Designing a minibinder against RecX

The target is the bacterial regulatory protein RecX: MSDEPTLRARALRLLARREYSRKELSRRLAPHAASPEELEELLDALAARGQLSDERYAESRVHALTKKYSAARILHELKSKGVDAVVAERAAAEARNTDLERARVAWRRKFKSAPVTREERARQARFLQSRGYSFDVIRAVLNSGEETA

The starting design is a minibinder of 65 residues: SILEIMERIAKLLDEYIQKNSYSKSELTRIVEDLYIKLGRIIRLYKRENGLLSEYEEEALYEEDE

Predicted starting complex, target first:
């Protein structure tokens, strides 16, 4: 139908709203493509013009995810969306350096005090695990609650 | 940065205003590029000025699609 958006118009509408990885944009557009070749040609053209960028996607996604999640969880998410490992590592690098502090902030928002019982400690540890933090980070957060001067 | 994107838009427009003729496809590509750049400017402005809540930012990525 001549009134339906072209594949290119659909892609541009998506990209104007937010960044996409190549893999995610391909998945979203595939139902509307006349052929795999049409889709690949469009994605190549968008990338060549800088309109589609895995690097900008990664930066944007890290910004959104660092509010809740560890760098390891963020890195896994970026790779699942098809971002190359080198690009994903670069984008998540600062988040790795702030994992402990961000975990401490998340813990403080969720819990009123350091754990007193084994059950409390386990509950608090499971919360931090759900955010993707490592055992070492979790231990540091739960122990430092007792060391506050 | 927002300023860098705005300067690139201005340069793009200046180059095309100076050119005496354009094909339809050239003009279409300019309009498309401006559309994408404007979207990025709006999002960066909101992010840098705290105008995009955690809920709103998550919603960009939580569509059923």
């Amino acid at each position: 139908m001549s009134d339906e958006p072209t594949l290119r118009a659909r892609a541009l509408r998506l990209l104007a709203r937010r960044e996409y990885s190549r893999k995610e944009l391909s998945r979203r557009l595939a139902p509307h493509a006349a052929s795999p070749e049409e889709l690949e040609e469009l994605l190549d053209a968008l990338a060549a013009r800088g309109q589609l960028s895995d690097e900008r996607y990664a930066e944007s996604r890290v910004h959104a995810l660092t509010k809740k999640y560890s760098a390891a969880r963020i890195l896994h998410e970026l790779k699942s969306k098809g971002v190359d490992a080198v690009v994903a590592e670069r984008a998540a690098a600062e988040a790795r350096n702030t994992d402990l502090e961000r975990a401490r902030v998340a813990w403080r928002r969720k819990f009123k005090s350091a754990p007193v019982t084994r059950e409390e400690r386990a509950r608090q540890a499971r919360f931090l695990q759900s955010r993707g933090y490592s055992f070492d980070v979790i231990r540091a957060v739960l122990n430092s609650g007792e060391e506050t001067a | 940065s927002i300023l860098e994107i705005m300067e690139r838009i201005a340069k793009l427009l200046d180059e095309y205003i100076q050119k005496n003729s354009y094909s339809k496809s050239e003009l279409t590509r300019i309009v498309e590029d401006l559309y994408i750049k404007l979207g990025r400017i709006i999002r960066l402005y909101k992010r840098e000025n705290g105008l995009l809540s955690e809920y709103e930012e998550e919603a960009l990525y939580e569509e059923d699609e």

All structures and changes in binding described here are computed predictions, not laboratory measurements.

1. Q: Does E32D/E63L/E65F make this a better or a worse binder? A: A far worse one, by prediction. In the starting design, E32 on helix 2 lies against target R8 and L12 and forms a salt bridge with R8, while binder E63 and E65 only graze the target. The mutant cannot be placed reliably. Aspartate may be too short for the bridge, but the other edits also remove negative charge near target arginines.

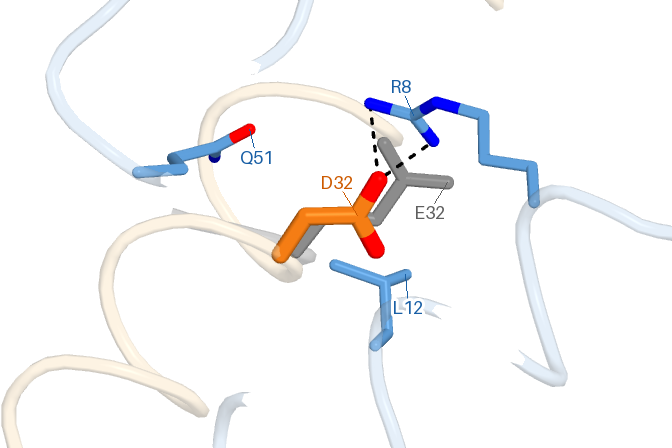
E32D is shown beside target R8, L12 and Q51, with the old side chain gray, the new one orange and target residues blue. Here and below, any dashes link polar atoms that lie close in one sampled model; a bond that most other predictions lack is treated as absent in the text.

2. Q: What does R29D/Y35D do to binding? A: It weakens predicted binding. Binder R29 rests on target R8 and R49, and binder Y35 covers target L12, R13 and A16. No dependable pose emerges for the mutant. Putting a charge in place of a ring over nonpolar residues is a plausible cost, though neither edit is tested alone.

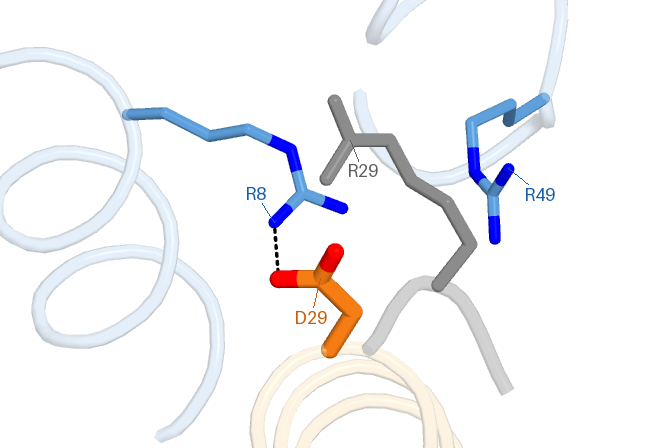
R29D is shown with target R8 and R49.

3. Q: Is the effect of A59Q/L60Q on affinity positive, negative or null? A: Strongly negative, as computed. On helix 3, binder A59 has no steady contact, and L60 makes a backbone hydrogen bond with target R18. The mutant's placement is uncertain, and these sparse contacts do not explain so large a loss.

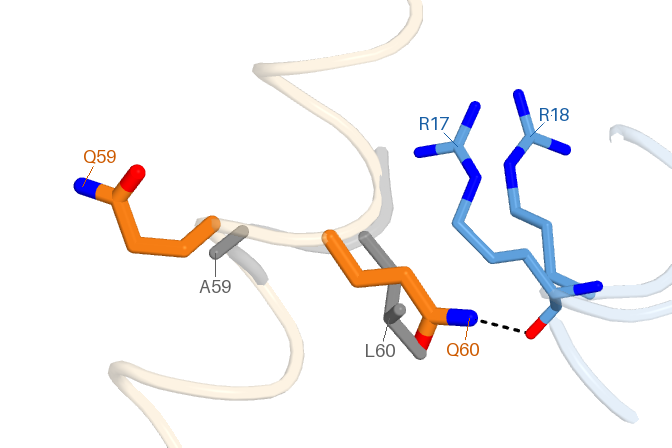
A59Q/L60Q is shown with target R17 and R18.

4. Q: Would you keep the E54Q/L60M mutant or drop it? A: Either way; predicted binding hardly shifts. Binder Q54 lies against target K67 as the glutamate does. Binder M60 retains the backbone hydrogen bond with target R18 and also leans on that residue, while binder E58 loses its salt bridge to target K68. The starting design remains the running best.

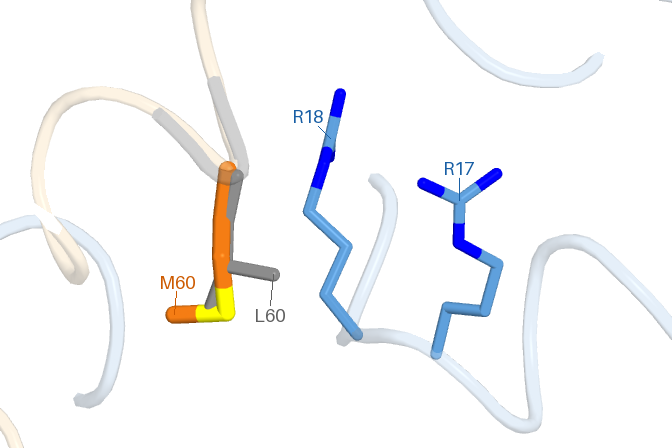
L60M is shown with target R17 and R18.

5. Q: Could you assess whether L52D/Y55E gives a better or a worse binder? A: A worse one, in the prediction. Binder L52, in a loop, only brushes target K67, whereas D52 forms a salt bridge with it and a hydrogen bond with target H63. Binder position 55 has no steady contact either way. Meanwhile, helix 2 loses some packing on target R8, L12 and A16, which may outweigh the new polar contacts.

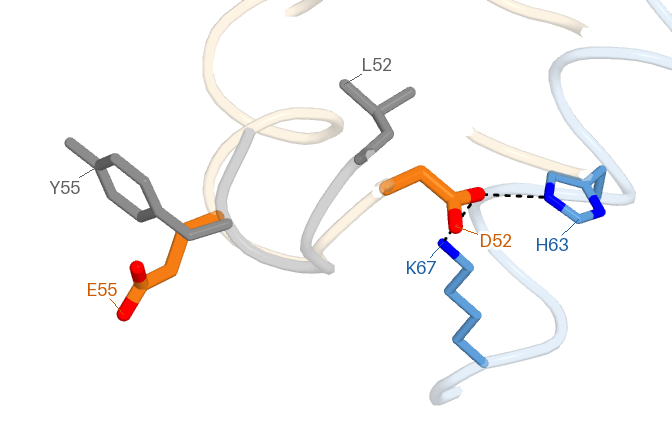
L52D/Y55E is shown with target H63 and K67.

6. Q: What does G39N/D64S do to binding? A: It strengthens predicted binding, and this mutant becomes the running best. Binder G39 on helix 2 scarcely reaches target A16, but N39 sits against it. Binder position 64 goes from no steady contact to a light touch on target R28. Filling the space beside target A16 or replacing a flexible glycine within a helix may help, although the two edits cannot be separated.

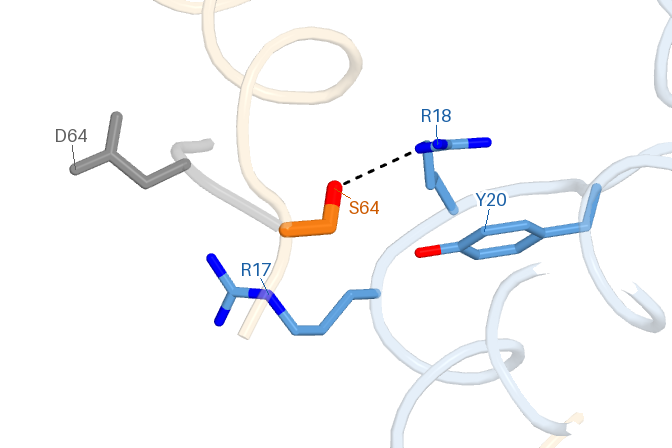
D64S is shown with target R17, R18 and Y20, the old binder laid onto the new pose.

7. Q: Is the effect of I36V/Y61F on affinity positive, negative or null? A: Negative, as modelled. Binder I36 nestles against target L12, L15 and A16, while the smaller valine only skims L12. Binder F61 stays against target R18, R61 and A64 but lacks the tyrosine's hydrogen bond to target S60. Binder D33 also loses a salt bridge to target R49. Any of these losses could contribute.

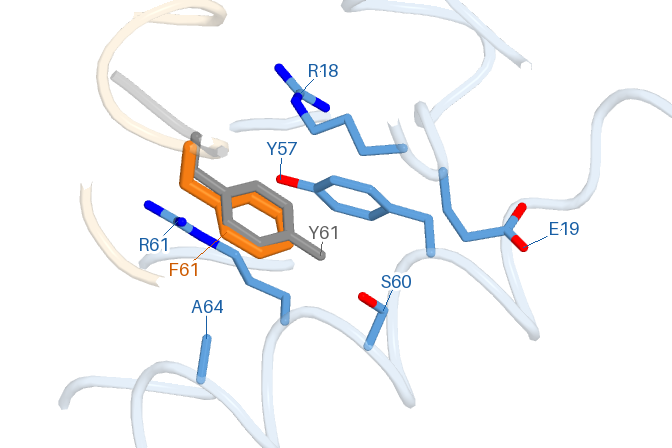
Y61F is shown with target R18, E19, Y57, S60, R61 and A64.

8. Q: Would you keep Q18M/I30S/Y61F or drop it? A: Keep it; predicted binding improves greatly, making this the running best. On helix 1, binder Q18 has no steady contact, but M18 lies across target A9 and R13. Binder position 30 stays out of contact, and F61 gives up the hydrogen bond to target S60 while adding packing on target Y57 and S60. Binder D14 gains a salt bridge to target R13, and binder Y22 meets target T6. Since Y61F also appears in the weaker mutant 7, recruiting helix 1 is an attractive explanation, though unproven.

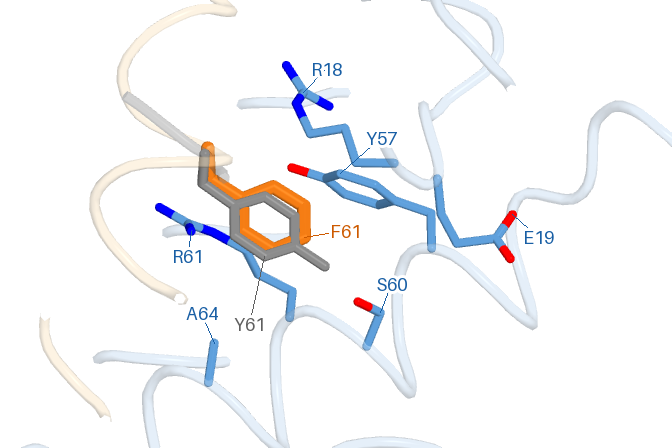
Y61F is shown among target R18, E19, Y57, S60, R61 and A64.

9. Q: Does Y22H/E65K turn this into a better or a worse binder? A: Neither; it is predicted to stay comparable, and the edits are not carried forward. Binder H22 rests on target T6 just as the tyrosine does, suggesting that either ring serves. The binder's last residue makes only glancing contacts with either charge.

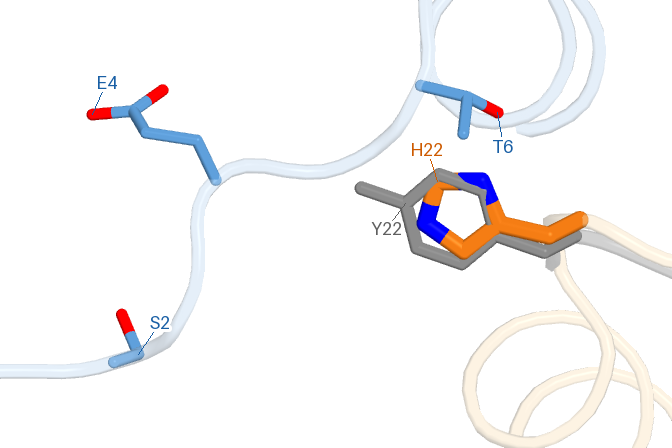
Y22H is shown with target S2, E4 and T6.

10. Q: What does R29V/R43L do to binding? A: It sharply weakens predicted binding. Binder R43 donates a hydrogen bond to the backbone of target A16, lies along target R17 and R18, and pairs with target E19. Leucine keeps only the R17 contact. Binder position 29 moves from target R8 to R49, and the whole binder shifts. The polar contacts of R43 may help fix the pose, but R29V could share the blame.

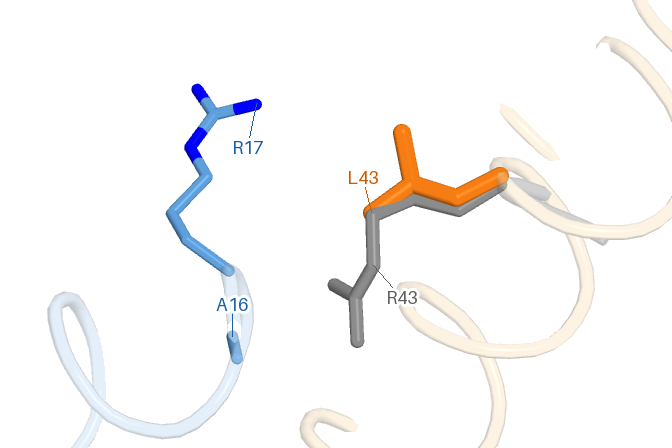
R43L is shown with target A16 and R17, the old binder laid onto the new pose.

11. Q: Is the effect of D33E/Y35F/R43Y on affinity positive, negative or null? A: Negative, by prediction. Binder E33 preserves the salt bridge to target R49 but not the hydrogen bond to target Q51. Binder F35 holds target A16 but lets go of L12. Binder Y43 loses the arginine's whole network and merely grazes target S60 and H63. This again suggests that arginine suits position 43, though all three edits cost contacts.

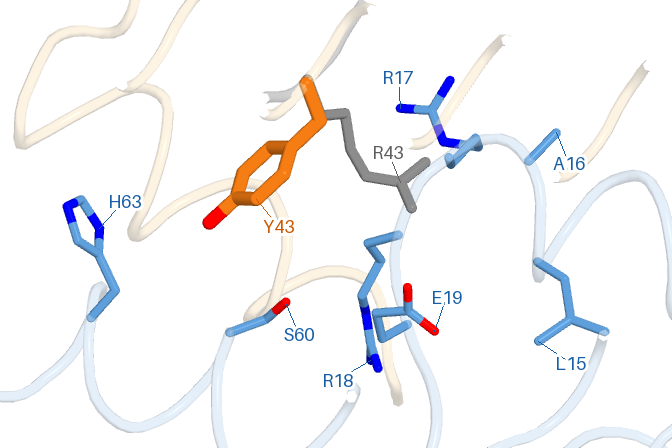
R43Y is shown with target A16, R17, R18, E19, S60 and H63.

12. Q: Would you keep the I36V/E54D/F61Y mutant or drop it? A: Either way; computed binding is about level, so the running best stands. Binder V36 loses target L12, L15 and A16, retaining only Q51. Binder D54 adds a salt bridge to target K67, and binder Y61 regains the hydrogen bond to target S60. Gains may offset losses here, and neither isoleucine at 36 nor phenylalanine at 61 appears indispensable.

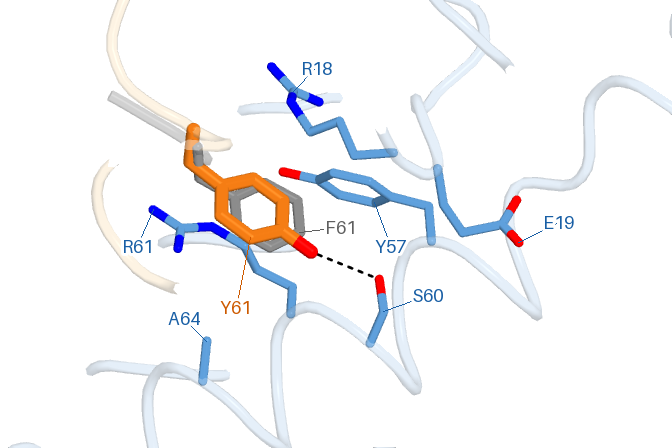
F61Y is shown with target R18, E19, Y57, S60, R61 and A64.

13. Q: Could you judge whether E57Q/S64N makes a better or a worse binder? A: Neither; the prediction is comparable and the running best is unchanged. Binder E57 only brushes the target, while Q57 forms a hydrogen bond with target K67. Binder N64 trades the serine's hydrogen bonds to target R18 and E24 for packing on R18 and a backbone hydrogen bond with target R28. This part of helix 3 seems to accept several polar arrangements.

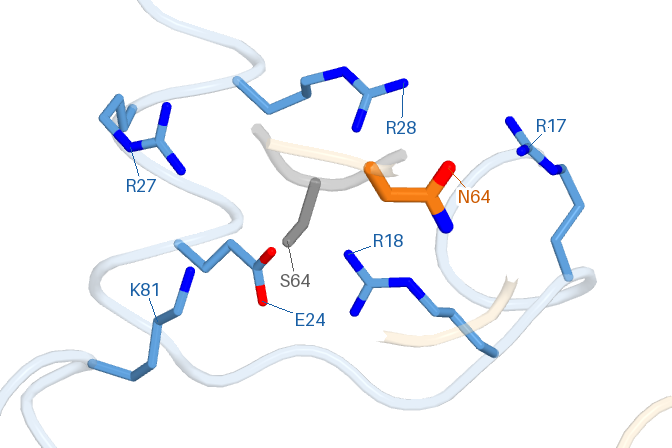
S64N is shown with target R17, R18, E24, R27, R28 and K81.

14. Q: What does E54D/S64E do to binding? A: Nothing notable; predicted binding holds steady, and neither edit is adopted. Binder D54 again adds a salt bridge to target K67. Binder E64 loses the serine's hydrogen bonds and only skims target R17 and R28. The changes may cancel, or both may matter little.

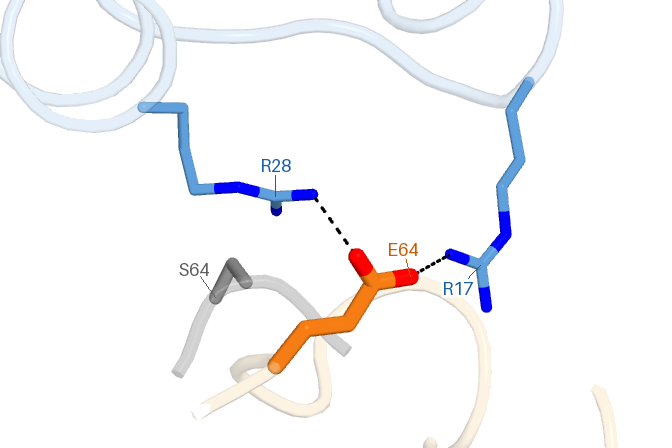
S64E is shown with target R17 and R28, the old binder laid onto the new pose.

15. Q: Is the effect of R29L/D33T on affinity positive, negative or null? A: Negative, as computed. Binder L29 removes a positive charge close to target R8 but also most of the packing there. Binder T33 loses the aspartate's salt bridge to target R49 and hydrogen bond to target Q51. Any relief from repulsion apparently fails to repay those losses.

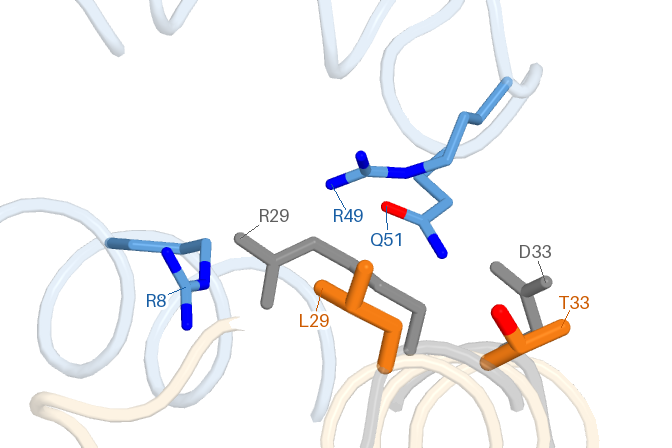
R29L/D33T is shown with target R8, R49 and Q51.

16. Q: Would you keep N39D/F61E or drop it? A: Drop it; predicted binding suffers badly. In the running best, N39 sits on target A16, and F61 fits among target R18, Y57, S60, R61 and A64. The mutant has no trustworthy pose. Both edits put a charge where a neutral side chain packs, and one removes a broad ring, so either could be costly.

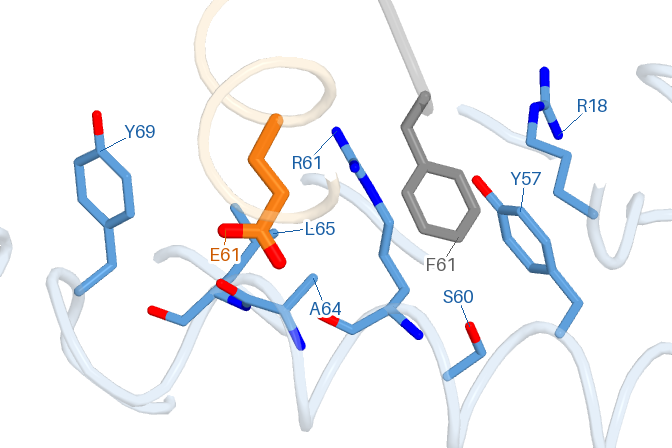
F61E is shown with target R18, Y57, S60, R61 and A64, the mutant laid onto the earlier design's pose.

17. Q: Does D14L/Y22F make this a better or a worse binder? A: A worse one, as modelled. Binder L14 cannot form the aspartate's salt bridge to target R13, while binder F22 still rests on target T6. Binder M18 also slips off target A9, and binder Y35 off target L12. Because position 22 keeps its contact with each ring tried, the lost bridge is the likelier cause.

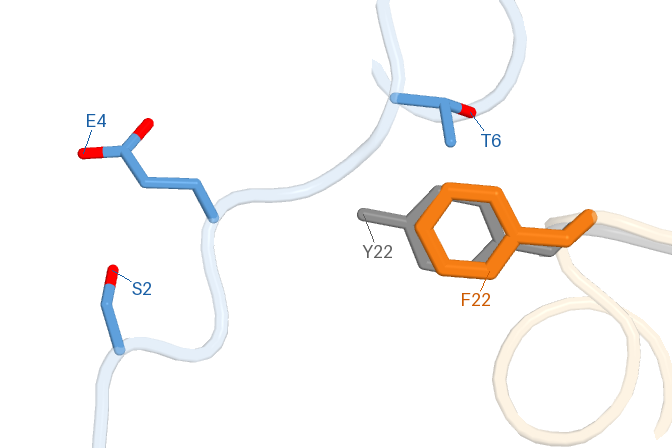
Y22F is shown with target S2, E4 and T6.

18. Q: What does R43K/E65Y do to binding? A: It weakens predicted binding. Binder K43 forms hydrogen bonds with the backbone of target A16 and R17 but lacks the arginine's packing and its salt bridge to target E19. Binder position 65 goes from faint contact to none that persists. The pose shifts, and binder R47 loses its bridge to target E59. Positive charge alone seems insufficient at 43, perhaps because arginine's broad tip can engage several partners at once.

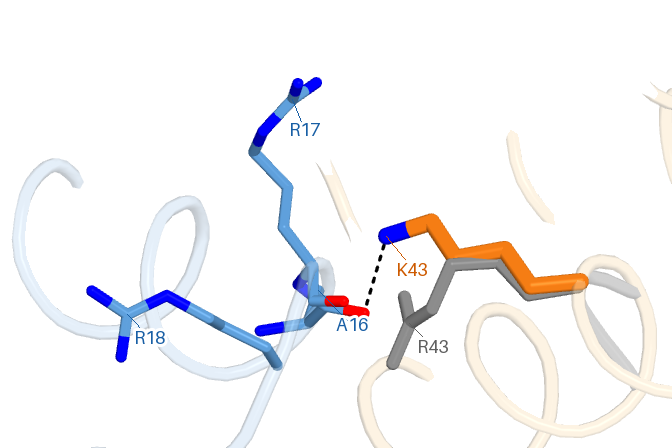
R43K is shown with target A16, R17 and R18, the old binder laid onto the new pose.

19. Q: Is the effect of M18D/R29E/R47G on affinity positive, negative or null? A: Strongly negative, by prediction. Binder D18 swaps the methionine's packing on target A9 and R13 for a salt bridge to R13, and binder E29 leaves target R8 for R49. Binder G47 loses the arginine's bridge to target E59 and its contact with target H63, and may loosen helix 2. The binder changes position, and no single edit can be blamed.

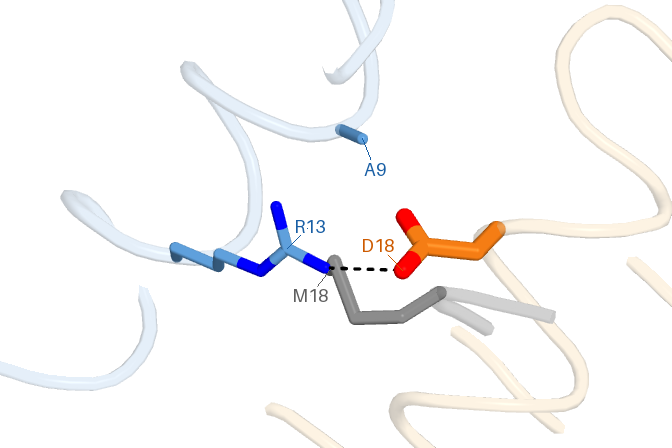
M18D is shown with target A9 and R13.

The best design overall is mutant 8, which carries Q18M/I30S/G39N/Y61F/D64S and is predicted to bind far better than the start, with a confidently modelled interface: SILEIMERIAKLLDEYIMKNSYSKSELTRSVEDLYIKLNRIIRLYKRENGLLSEYEEEALFEESE

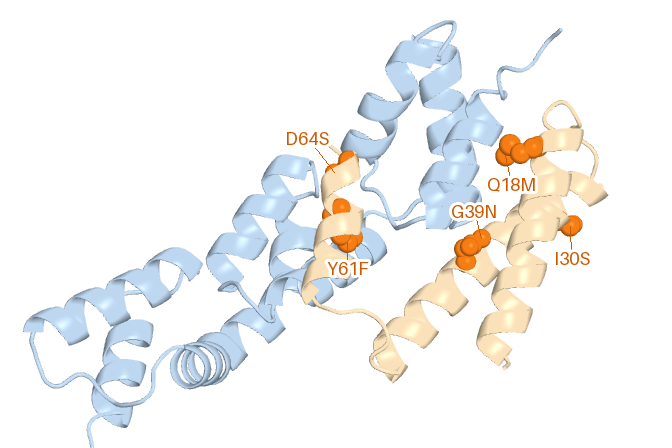
The whole final complex is shown with the target pale blue, the binder pale orange and the side chains that differ from the start as orange spheres.

What does RecX want from a binder? Every mutant combines edits, so the preferences at single positions are inferences. The predictions favor a helix 2 that covers the nonpolar patch at target L12, L15 and A16 with uncharged side chains, here Y35, I36 and N39. Around these, they favor matched charges: binder E32 with target R8, binder D33 with target R49, and binder R47 with target E59. Arginine is favored at binder position 43, where mutants carrying leucine, tyrosine or lysine all fall back. Every mutant that replaces binder R29 also fares worse, despite the like charge of nearby target R8.

On helix 1, the predictions favor an acid at 14 and methionine at 18, facing target R13 and A9. On helix 3, they favor an aromatic ring at 61, either phenylalanine or tyrosine. Binder position 22 appears to accept another ring, and 54, 57 and 64 accept other polar side chains. The predictions argue against placing acids at binder packing positions 18, 35, 39 and 61, even on this arginine-rich surface, and against gaining contacts at the edge at the expense of those along helix 2.